# Shaping an antibody Fv against a Cro/CI family regulator

The target is a Cro/CI family transcriptional regulator from Pseudomonadota.

Target sequence: MRSSLEAISEACRIVGGQAALSRNLGISSPTVNQWTTGIRQIPAERCPAIEKATGGAVTCEELRPDIDWAYLRGAAMRKLNVTASNL

Starting Fv, numbered sequentially along each chain: VH: QVQLVQSGAEVKKPGSSVKVSCKASGGTFSNSIISWVRQAPGQGLEYLGYIVVLNGKTNYNEKFKGRVTITADKSTSTAYMELSSLRSEDTAVYYCARSIRGEYDPPGSFDVWGQGTMVTVSS VL: DVVMTQSPLSLPVTLGQPASISCRSSQSLLDDYGYTGLNWFQQRPGQSPRRLIYKVSDRSSGVPDRFSGSGSGTDFTLKISRVEAEDVGVYYCMQGLHDPLTFGQGTKLEIK

Computed backbone of the complex, before any changes:
């Protein structure tokens, strides 16, 4: 699994550069640059939009491996299972 | 209670190099950004560059590009700045300063400073 | 480079009186998260700098409440409500948002 810094750099490459990613996310190019240099952590809440911008090629799990994405992804399924049980 | 302790004063000849150390104690080194700033006698503060300790990524002020090298050793909690091709204009006190990596706080906060290292460049 | 301009550069003050230092940046220091990367440092004679204020107005631990910061965008102010003898030194603003990081010229505070 590639590092968080490799992951964000790859996301930039896939979408056409740091400026392109900044436009996709509606944030400034300096902010994206700070993520790529590592001087600032990528906010967990931004990771889904980055994954989406890359068409899934770069994942939330790669961008922030310290976050329990499996639990977050499972929350919607847990709600569906409870509703199905009640039927 | 985080402290940065720097190596001692140095006297160097023009054309040589100097390597200043900055040892961190009392806190997490791995989540630090260590920056280097200098101050010529009677002058203001001038930024040289930084290292992100976690991954070793560096960024240098373009004024010093090619002459400055910043490194870090996690095992000793020590950062280093090496300035090569010294000139008399490089005579200054060199400081290291720490910033903590975060998601939302602006970077470059310099919450802890070392005591400074006087580097004198003379024939 | 973002230029940081301080005024005044020399500030003689009577003990017990207020002091005010202005800092202006050539670009906005507001980030995408609504925080402003403006810091204030104090350098007492013969000492290394220490941080007084970060994010415009947040006091660092151990900094007396007579120090306060304010401002937004490109215009910022450091205030000392009542100057004490220990406040003698040079005060620097610094922007920590844009590469390269840049300092103001410094304001030398002296007791007259």
């Amino acid at each position: 699994m590639r590092s968080s810094l490799e992951a964000i750099s790859e996301a930039c490459r896939i979408v056409g550069g740091q400026a392109a990613l900044s436009r996709n996310l509606g944030i400034s190019s300096p902010t994206v640059n700070q993520w790529t240099t590592g001087i600032r952590q990528i906010p967990a809440e931004r990771c889904p939009a980055i994954e989406k911008a890359t068409g899934g090629a770069v994942t939330c799990e790669e961008l922030r491996p310290d976050i329990d994405w499996a639990y977050l992804r499972g929350a919607a399924m847990r709600k569906l299972n409870v509703t199905a049980s009640n039927l | 209670q985080v402290q940065l302790v720097q190596s001692g004063a140095e006297v160097k000849k023009p054309g040589s190099s100097v390597k200043v150390s900055c040892k961190a104690s009392g806190g997490t080194f791995s989540n630090s950004i260590i920056s280097w700033v200098r101050q010529a006698p009677g002058q203001g503060l001038e930024y040289l560059g930084y290292i992100v300790v976690l991954n070793g990524k560096t960024n240098y002020n373009e004024k010093f590009k090619g002459r400055v090298t910043i490194t870090a050793d996690k095992s000793t909690s020590t950062a280093y700045m090496e300035l090569s091709s010294l000139r008399s204009e490089d005579t200054a006190v060199y400081y290291c300063a720490r910033s903590i990596r975060g998601e939302y706080d602006p970077p470059g906060s310099f919450d802890v400073w070392g005591q400074g290292t006087m580097v004198t460049v003379s024939s | 480079d973002v230029v940081m301009t301080q005024s005044p550069l020399s500030l003689p003050v009577t003990l017990g009186q207020p002091a005010s230092i202005s800092c202006r940046s050539s670009q906005s220091l507001l980030d995408d998260y609504g925080y402003t990367g403006l810091n204030w440092f104090q350098q007492r004679p013969g000492q290394s700098p220490r941080r007084l204020i970060y994010k415009v107005s947040d006091r660092s631990s151990g900094v007396p409440d007579r120090f306060s910061g304010s401002g937004s965008g490109t215009d910022f102010t450091l205030k000392i409500s009542r100057v004490e003898a220990e406040d003698v030194g040079v005060y620097y603003c610094m922007q920590g948002l844009h590469d390269p990081l840049t300092f103001g010229q410094g304001t030398k505070l002296e007791i007259k």

All structures and binding outcomes here are computed predictions, and none comes from an experiment.

## The loops around target G38 to Q41

What does VH V52I + VL D31R do to the starting design, the first parent? VH V52 rests against target G38 and I39, and VL D31 forms a salt bridge with target R40.

The modelled interface deteriorates, so the parent stays. No reliable bound structure emerges, but an arginine facing target R40 would plausibly turn attraction into repulsion. The two swaps' effects cannot be separated.

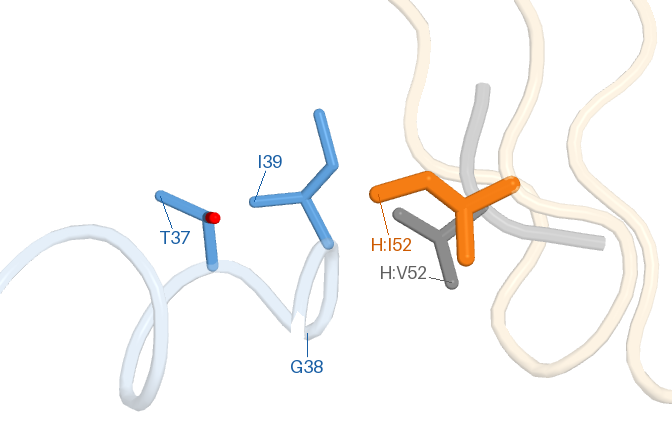
VH V52I beside target T37, G38 and I39, with the old side chain gray, the new one orange and target residues blue. Throughout, dashed lines are the polar contacts of just the one model drawn; a bond that most other predictions lack is treated as absent in the text.

How does VH G102W fare? This glycine makes a backbone-to-backbone hydrogen bond with target Q41.

The swap is predicted to be harmful and is dropped. The complex is too uncertain to read, though this spot may need glycine's small size or flexibility.

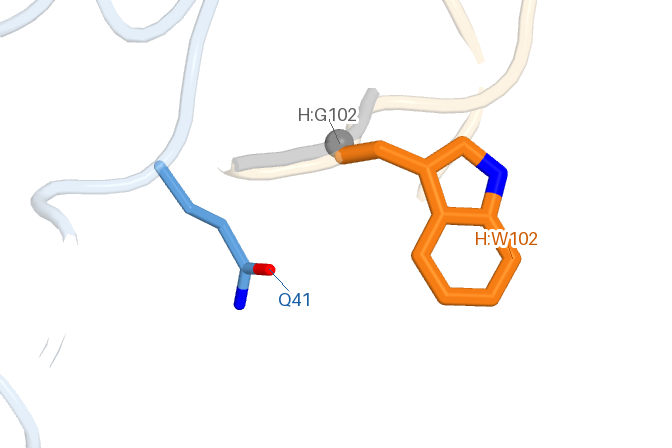
VH G102W next to target Q41.

What follows from VH N55V + VH E103S + VL L97S? VH N55 touches target L5, and VL L97 has a backbone hydrogen bond to target Q34. VH E103 contacts target R40, Q41, P43 and A44 and forms a salt bridge with R64.

This variant is expected to be a weaker binder and is set aside. Its placement is unresolved, but losing the salt bridge is one possible cost.

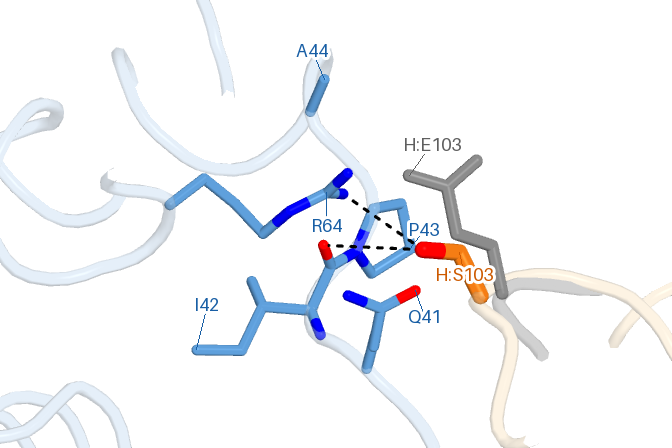
VH E103S with target Q41 to A44 and R64.

What about VH E103Q + VH P107Y? The glutamate pairs with target R64, while the proline lies against target Q34, I39 and R40.

The modelled interaction gets weaker, and the parent stands. With no dependable structure, the reasons are guesses: glutamine lacks the charge, and tyrosine may crowd the proline's site.

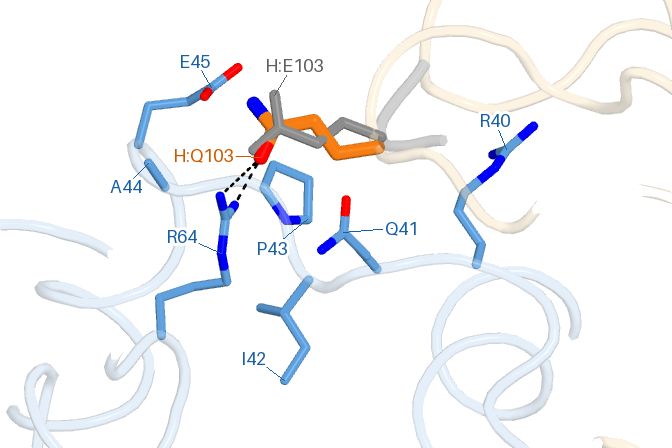
VH E103Q among target R40 to E45 and R64.

## CDR-H2 and the light-chain loops

What happens with VH N55P alone? The asparagine sits in CDR-H2, against target L5.

The modelled interface improves, and this design becomes the parent. Proline keeps that contact, while VH K57 now reaches target L5 and VH R101 meets target Q41. By restricting the backbone, proline may hold the loop in a suitable shape.

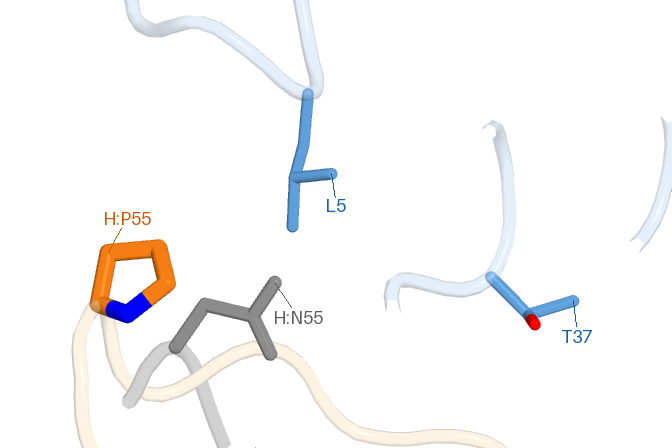
VH N55P near target L5 and T37.

Does VL G96T make a difference? In the parent, this CDR-L3 glycine hydrogen-bonds through its backbone to target Q34.

The swap is predicted to be harmless but brings no gain, so it is not kept. Threonine makes the same bond, which needs no particular side chain.

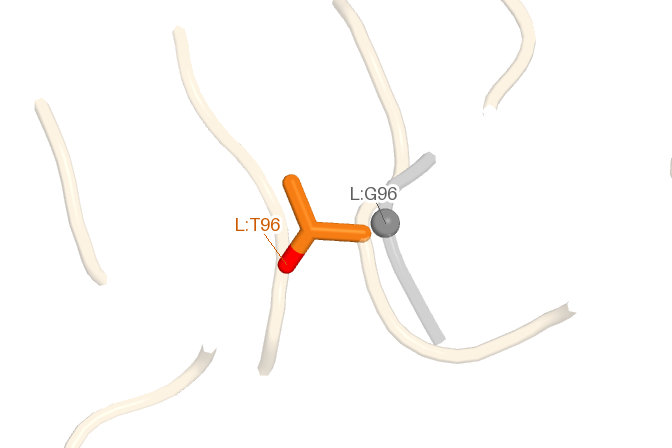
VL G96T, with no target residue near enough to draw.

And the combination VL Y35D + VL G96T? VL Y35 has no consistent target contact, and VL G96 has its backbone bond to target Q34.

The pair is expected to enhance affinity, and both swaps join the parent. VL T96 keeps the bond, VL D35 makes no lasting contact, and VH Y104 gains packing against target E45. Given the previous round, the aspartate appears to matter, alone or together with the threonine. Direct contacts do not explain why.

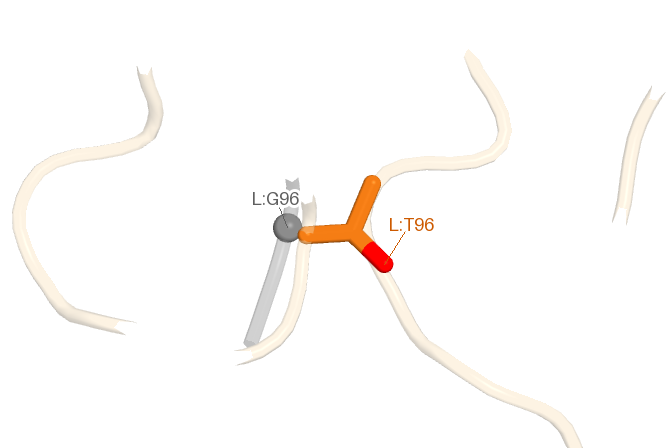
The VL G96T half of the pair, with no target residue within drawing range.

## CDR-H3 along target R40

What comes of VH I100R + VH D105S + VH P106D? VH I100 makes no regular contact, VH D105 bonds to target R40 through its backbone, and VH P106 only grazes that arginine.

Predicted binding is about the same, and the parent is retained. VH S105 preserves the bond, while the other two new residues do not engage the target. VH Y104 loses its bond to target R40 and its packing on E45, and VH P107 leaves target Q34, without an evident net cost.

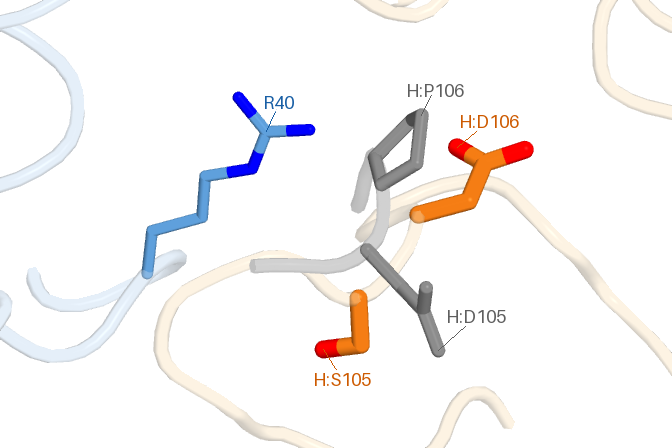
VH D105S + VH P106D beside target R40.

How does the loop respond to VH G102S + VH D105Y + VH P107L? The glycine and aspartate make backbone bonds to target Q41 and R40, respectively, and the proline touches target Q34, I39 and R40.

The modelled interface deteriorates sharply, and the swaps are discarded. VH S102 keeps its bond, but VH Y105 disengages and VH L107 misses target Q34. VH Y104 also loses target P43 and E45, suggesting a shift of the loop that cannot be pinned on one swap.

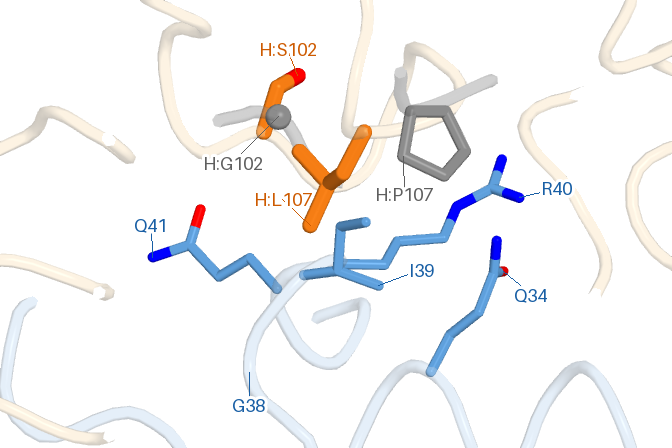
VH P107L + VH G102S with target Q34 and G38 to Q41.

What does VH D105S do by itself? The aspartate's contact is its backbone bond to target R40.

Affinity is expected to stay roughly level, so the parent is unchanged. Serine makes the same bond, which suggests that the negative charge is dispensable here.

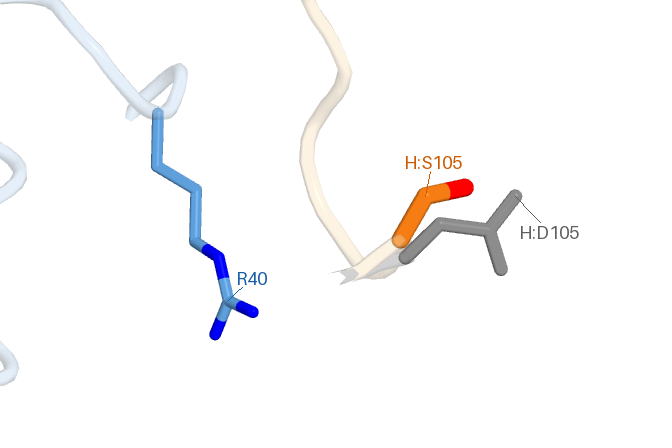
VH D105S next to target R40.

## Both chains, from target I27 to P43

Where does VL D31V + VL L97S lead? VL D31 pairs with target R40, while VL L97 leans on target P30 and bonds through its backbone to Q34.

These swaps are expected to reduce affinity and are left behind. VL V31 touches target P30, and VL S97 keeps only the backbone bond. Backbone bonds form and break elsewhere, and VL Y33 loses target W35 and P43. The new contacts probably cannot replace the salt bridge and the leucine's packing.

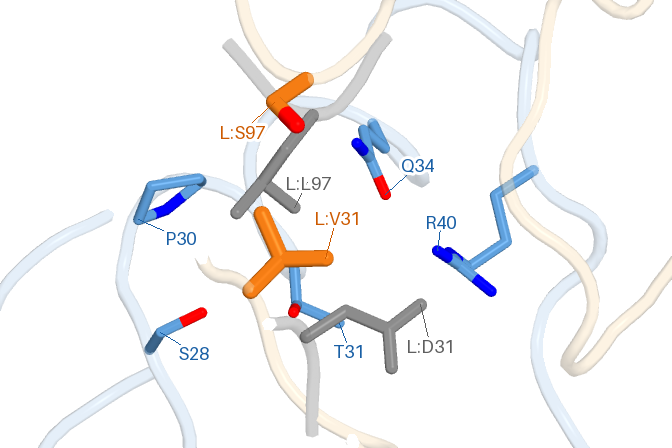
VL D31V + VL L97S with target S28, P30, T31, Q34 and R40.

What is the effect of VH Y50L + VH P55N + VH G102P? VH Y50 hydrogen-bonds to target T37 and lies against I39. VH P55 touches target L5, and VH G102 pairs with the backbone of target Q41.

The modelled interaction gets much weaker, so nothing carries forward. Most of these contacts survive, and VH P102 adds one with target R40. However, leucine cannot bond to target T37, and VL H98 loses target P30. The missing hydroxyl, the reversal of VH N55P and a stiffer CDR-H3 could all contribute.

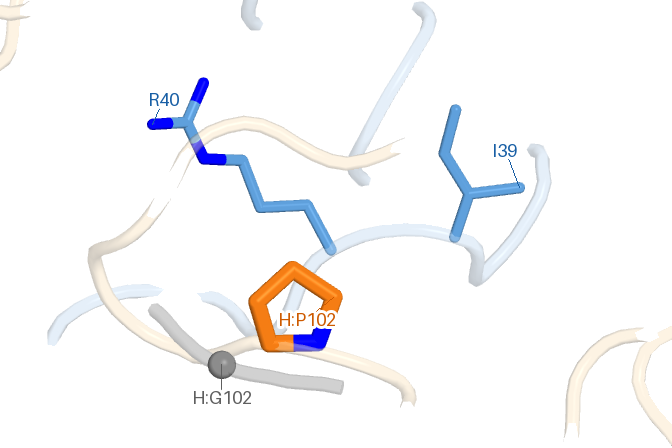
VH G102P beside target I39 and R40.

How does VH P107Y + VL Y33W turn out? The proline meets target Q34, I39 and R40. VL Y33 touches target T31, R40 and P43 and hydrogen-bonds to W35.

The result is expected to be a far weaker binder and is rejected. No trustworthy arrangement is found, perhaps because two larger rings overcrowd target R40.

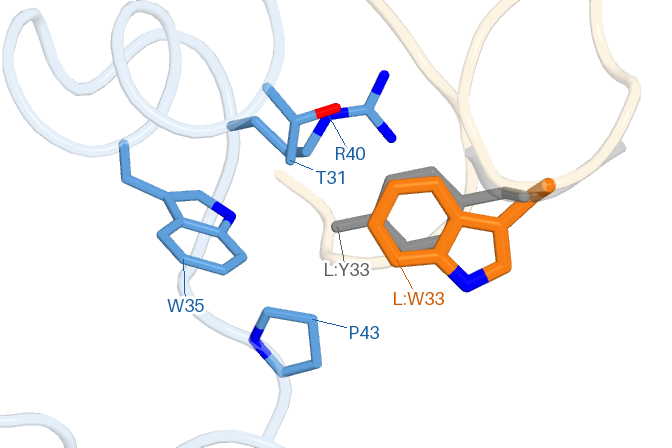
VL Y33W among target T31, W35, R40 and P43.

What of VH I33F + VH P107L + VL D32W? Both VH residues touch target I39, and the proline also meets target Q34 and R40. VL D32 sits against target I27 and S28 and hydrogen-bonds to S28 and T31.

This set is predicted to be very harmful, and the parent remains. The binding geometry is uncertain, leaving added bulk and lost hydrogen bonds as plausible causes.

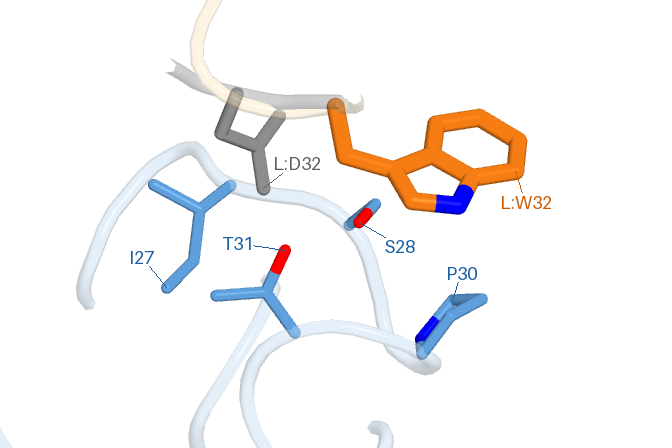
VL D32W with target I27, S28, P30 and T31.

## The patches at target L5 and S28

What results from VH K57F + VH D105S + VH P106D? VH K57 lies against target L5 and T37. VH D105 has its backbone bond to target R40, which VH P106 just brushes.

The modelled interaction gets stronger, and all three swaps enter the parent. VH F57 contacts target L5 and G38, while VH S105 and D106 meet target R40 as their predecessors do. VH V52, P55 and Y104 lose packing on target G38, L5 and E45, respectively.

An aromatic ring may suit the nonpolar patch at target L5 better than lysine does. The other two swaps appear in earlier neutral rounds, which fits this reading, but VH K57F is not tested alone.

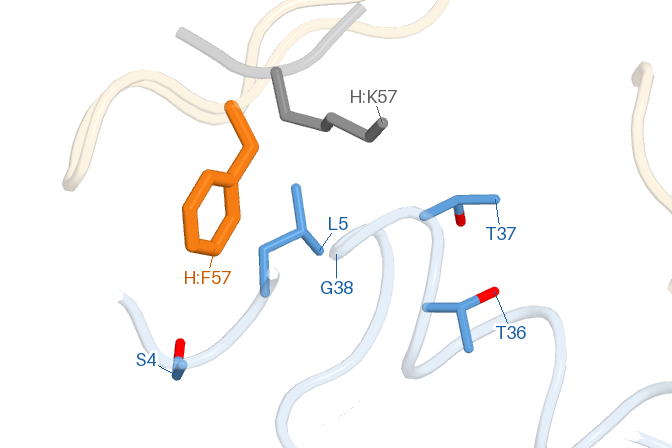
VH K57F near target S4, L5 and T36 to G38.

What does phenylalanine do in the swap VL D32F? The aspartate touches target I27 and hydrogen-bonds to T31 and to both the backbone and side chain of S28.

Here the modelled interface deteriorates, and the aspartate stays. The ring rests on target I27 and T31 without hydrogen bonds, and VH Y104 and P107 lose contacts with target R40. This site seems to need a hydrogen-bond acceptor more than extra nonpolar surface.

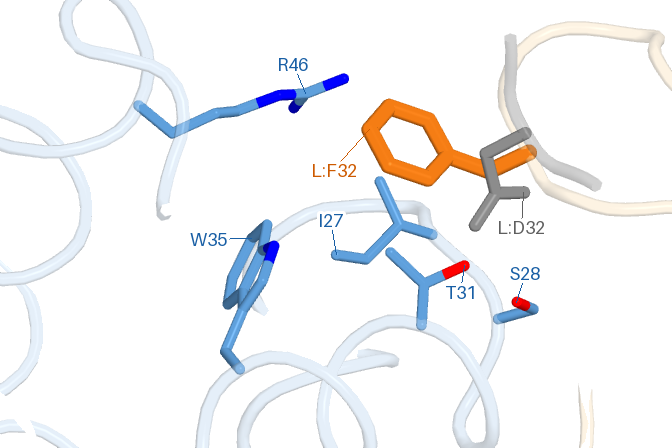
VL D32F with target I27, S28, T31, W35 and R46.

How does VH F57M + VL D32L compare with the parent? VH F57 covers target L5 and G38, and VL D32 engages target I27, S28 and T31.

The pair is expected to reduce affinity greatly and is not adopted. Methionine keeps both contacts, but leucine touches only target I27, and VH Y104 loses its bond to target R40. Lost hydrogen bonds are again a likely cause, though removing the ring may add to the cost.

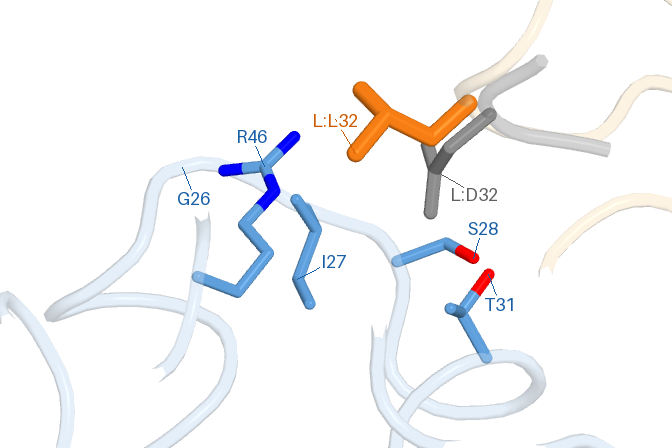
VL D32L beside target G26 to S28, T31 and R46.

## The whole interface

The best design carries VH N55P + VH K57F + VH D105S + VH P106D + VL Y35D + VL G96T. It is expected to be a far stronger binder than the starting Fv, and its interface is predicted with moderate confidence.

Final sequence: VH: QVQLVQSGAEVKKPGSSVKVSCKASGGTFSNSIISWVRQAPGQGLEYLGYIVVLPGFTNYNEKFKGRVTITADKSTSTAYMELSSLRSEDTAVYYCARSIRGEYSDPGSFDVWGQGTMVTVSS VL: DVVMTQSPLSLPVTLGQPASISCRSSQSLLDDYGDTGLNWFQQRPGQSPRRLIYKVSDRSSGVPDRFSGSGSGTDFTLKISRVEAEDVGVYYCMQTLHDPLTFGQGTKLEIK

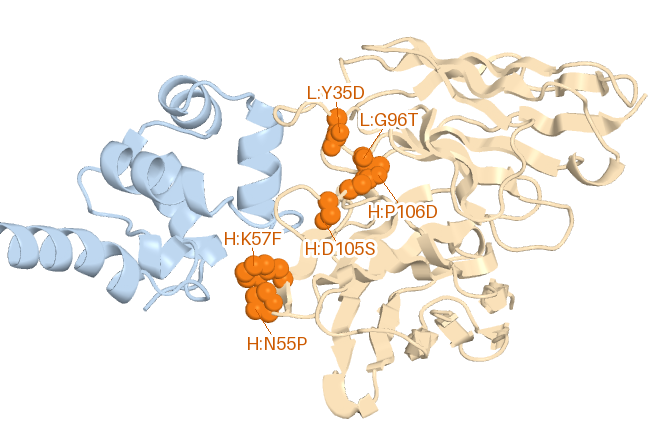
The final complex, with the target pale blue, the binder pale orange and the changed side chains as orange spheres.

The predictions favor a CDR-H3 whose backbone bonds to target R40 and Q41, with glycine at VH 102 and a compact proline at VH 107. VH E103 supplies a negative charge for target R64, and VH Y104 reaches target P43 and E45. VH 105 accepts aspartate or serine.

On the light chain, they favor aspartate at VL 31 for target R40 and at VL 32 for target S28 and T31. VL L97 covers target P30, and VL D35 with T96 appears to help indirectly.

Nonpolar side chains are favored around target L5, G38 and I39, where VH I33, Y50 and F57 pack and VH P55 may shape the loop. VH Y50 also bonds to target T37.

The predictions argue most clearly against bulky nonpolar residues at VL 32 and tryptophan at VH 102. Enlarging VH P107 or removing either salt bridge also looks unfavorable, although that evidence comes only from combined swaps.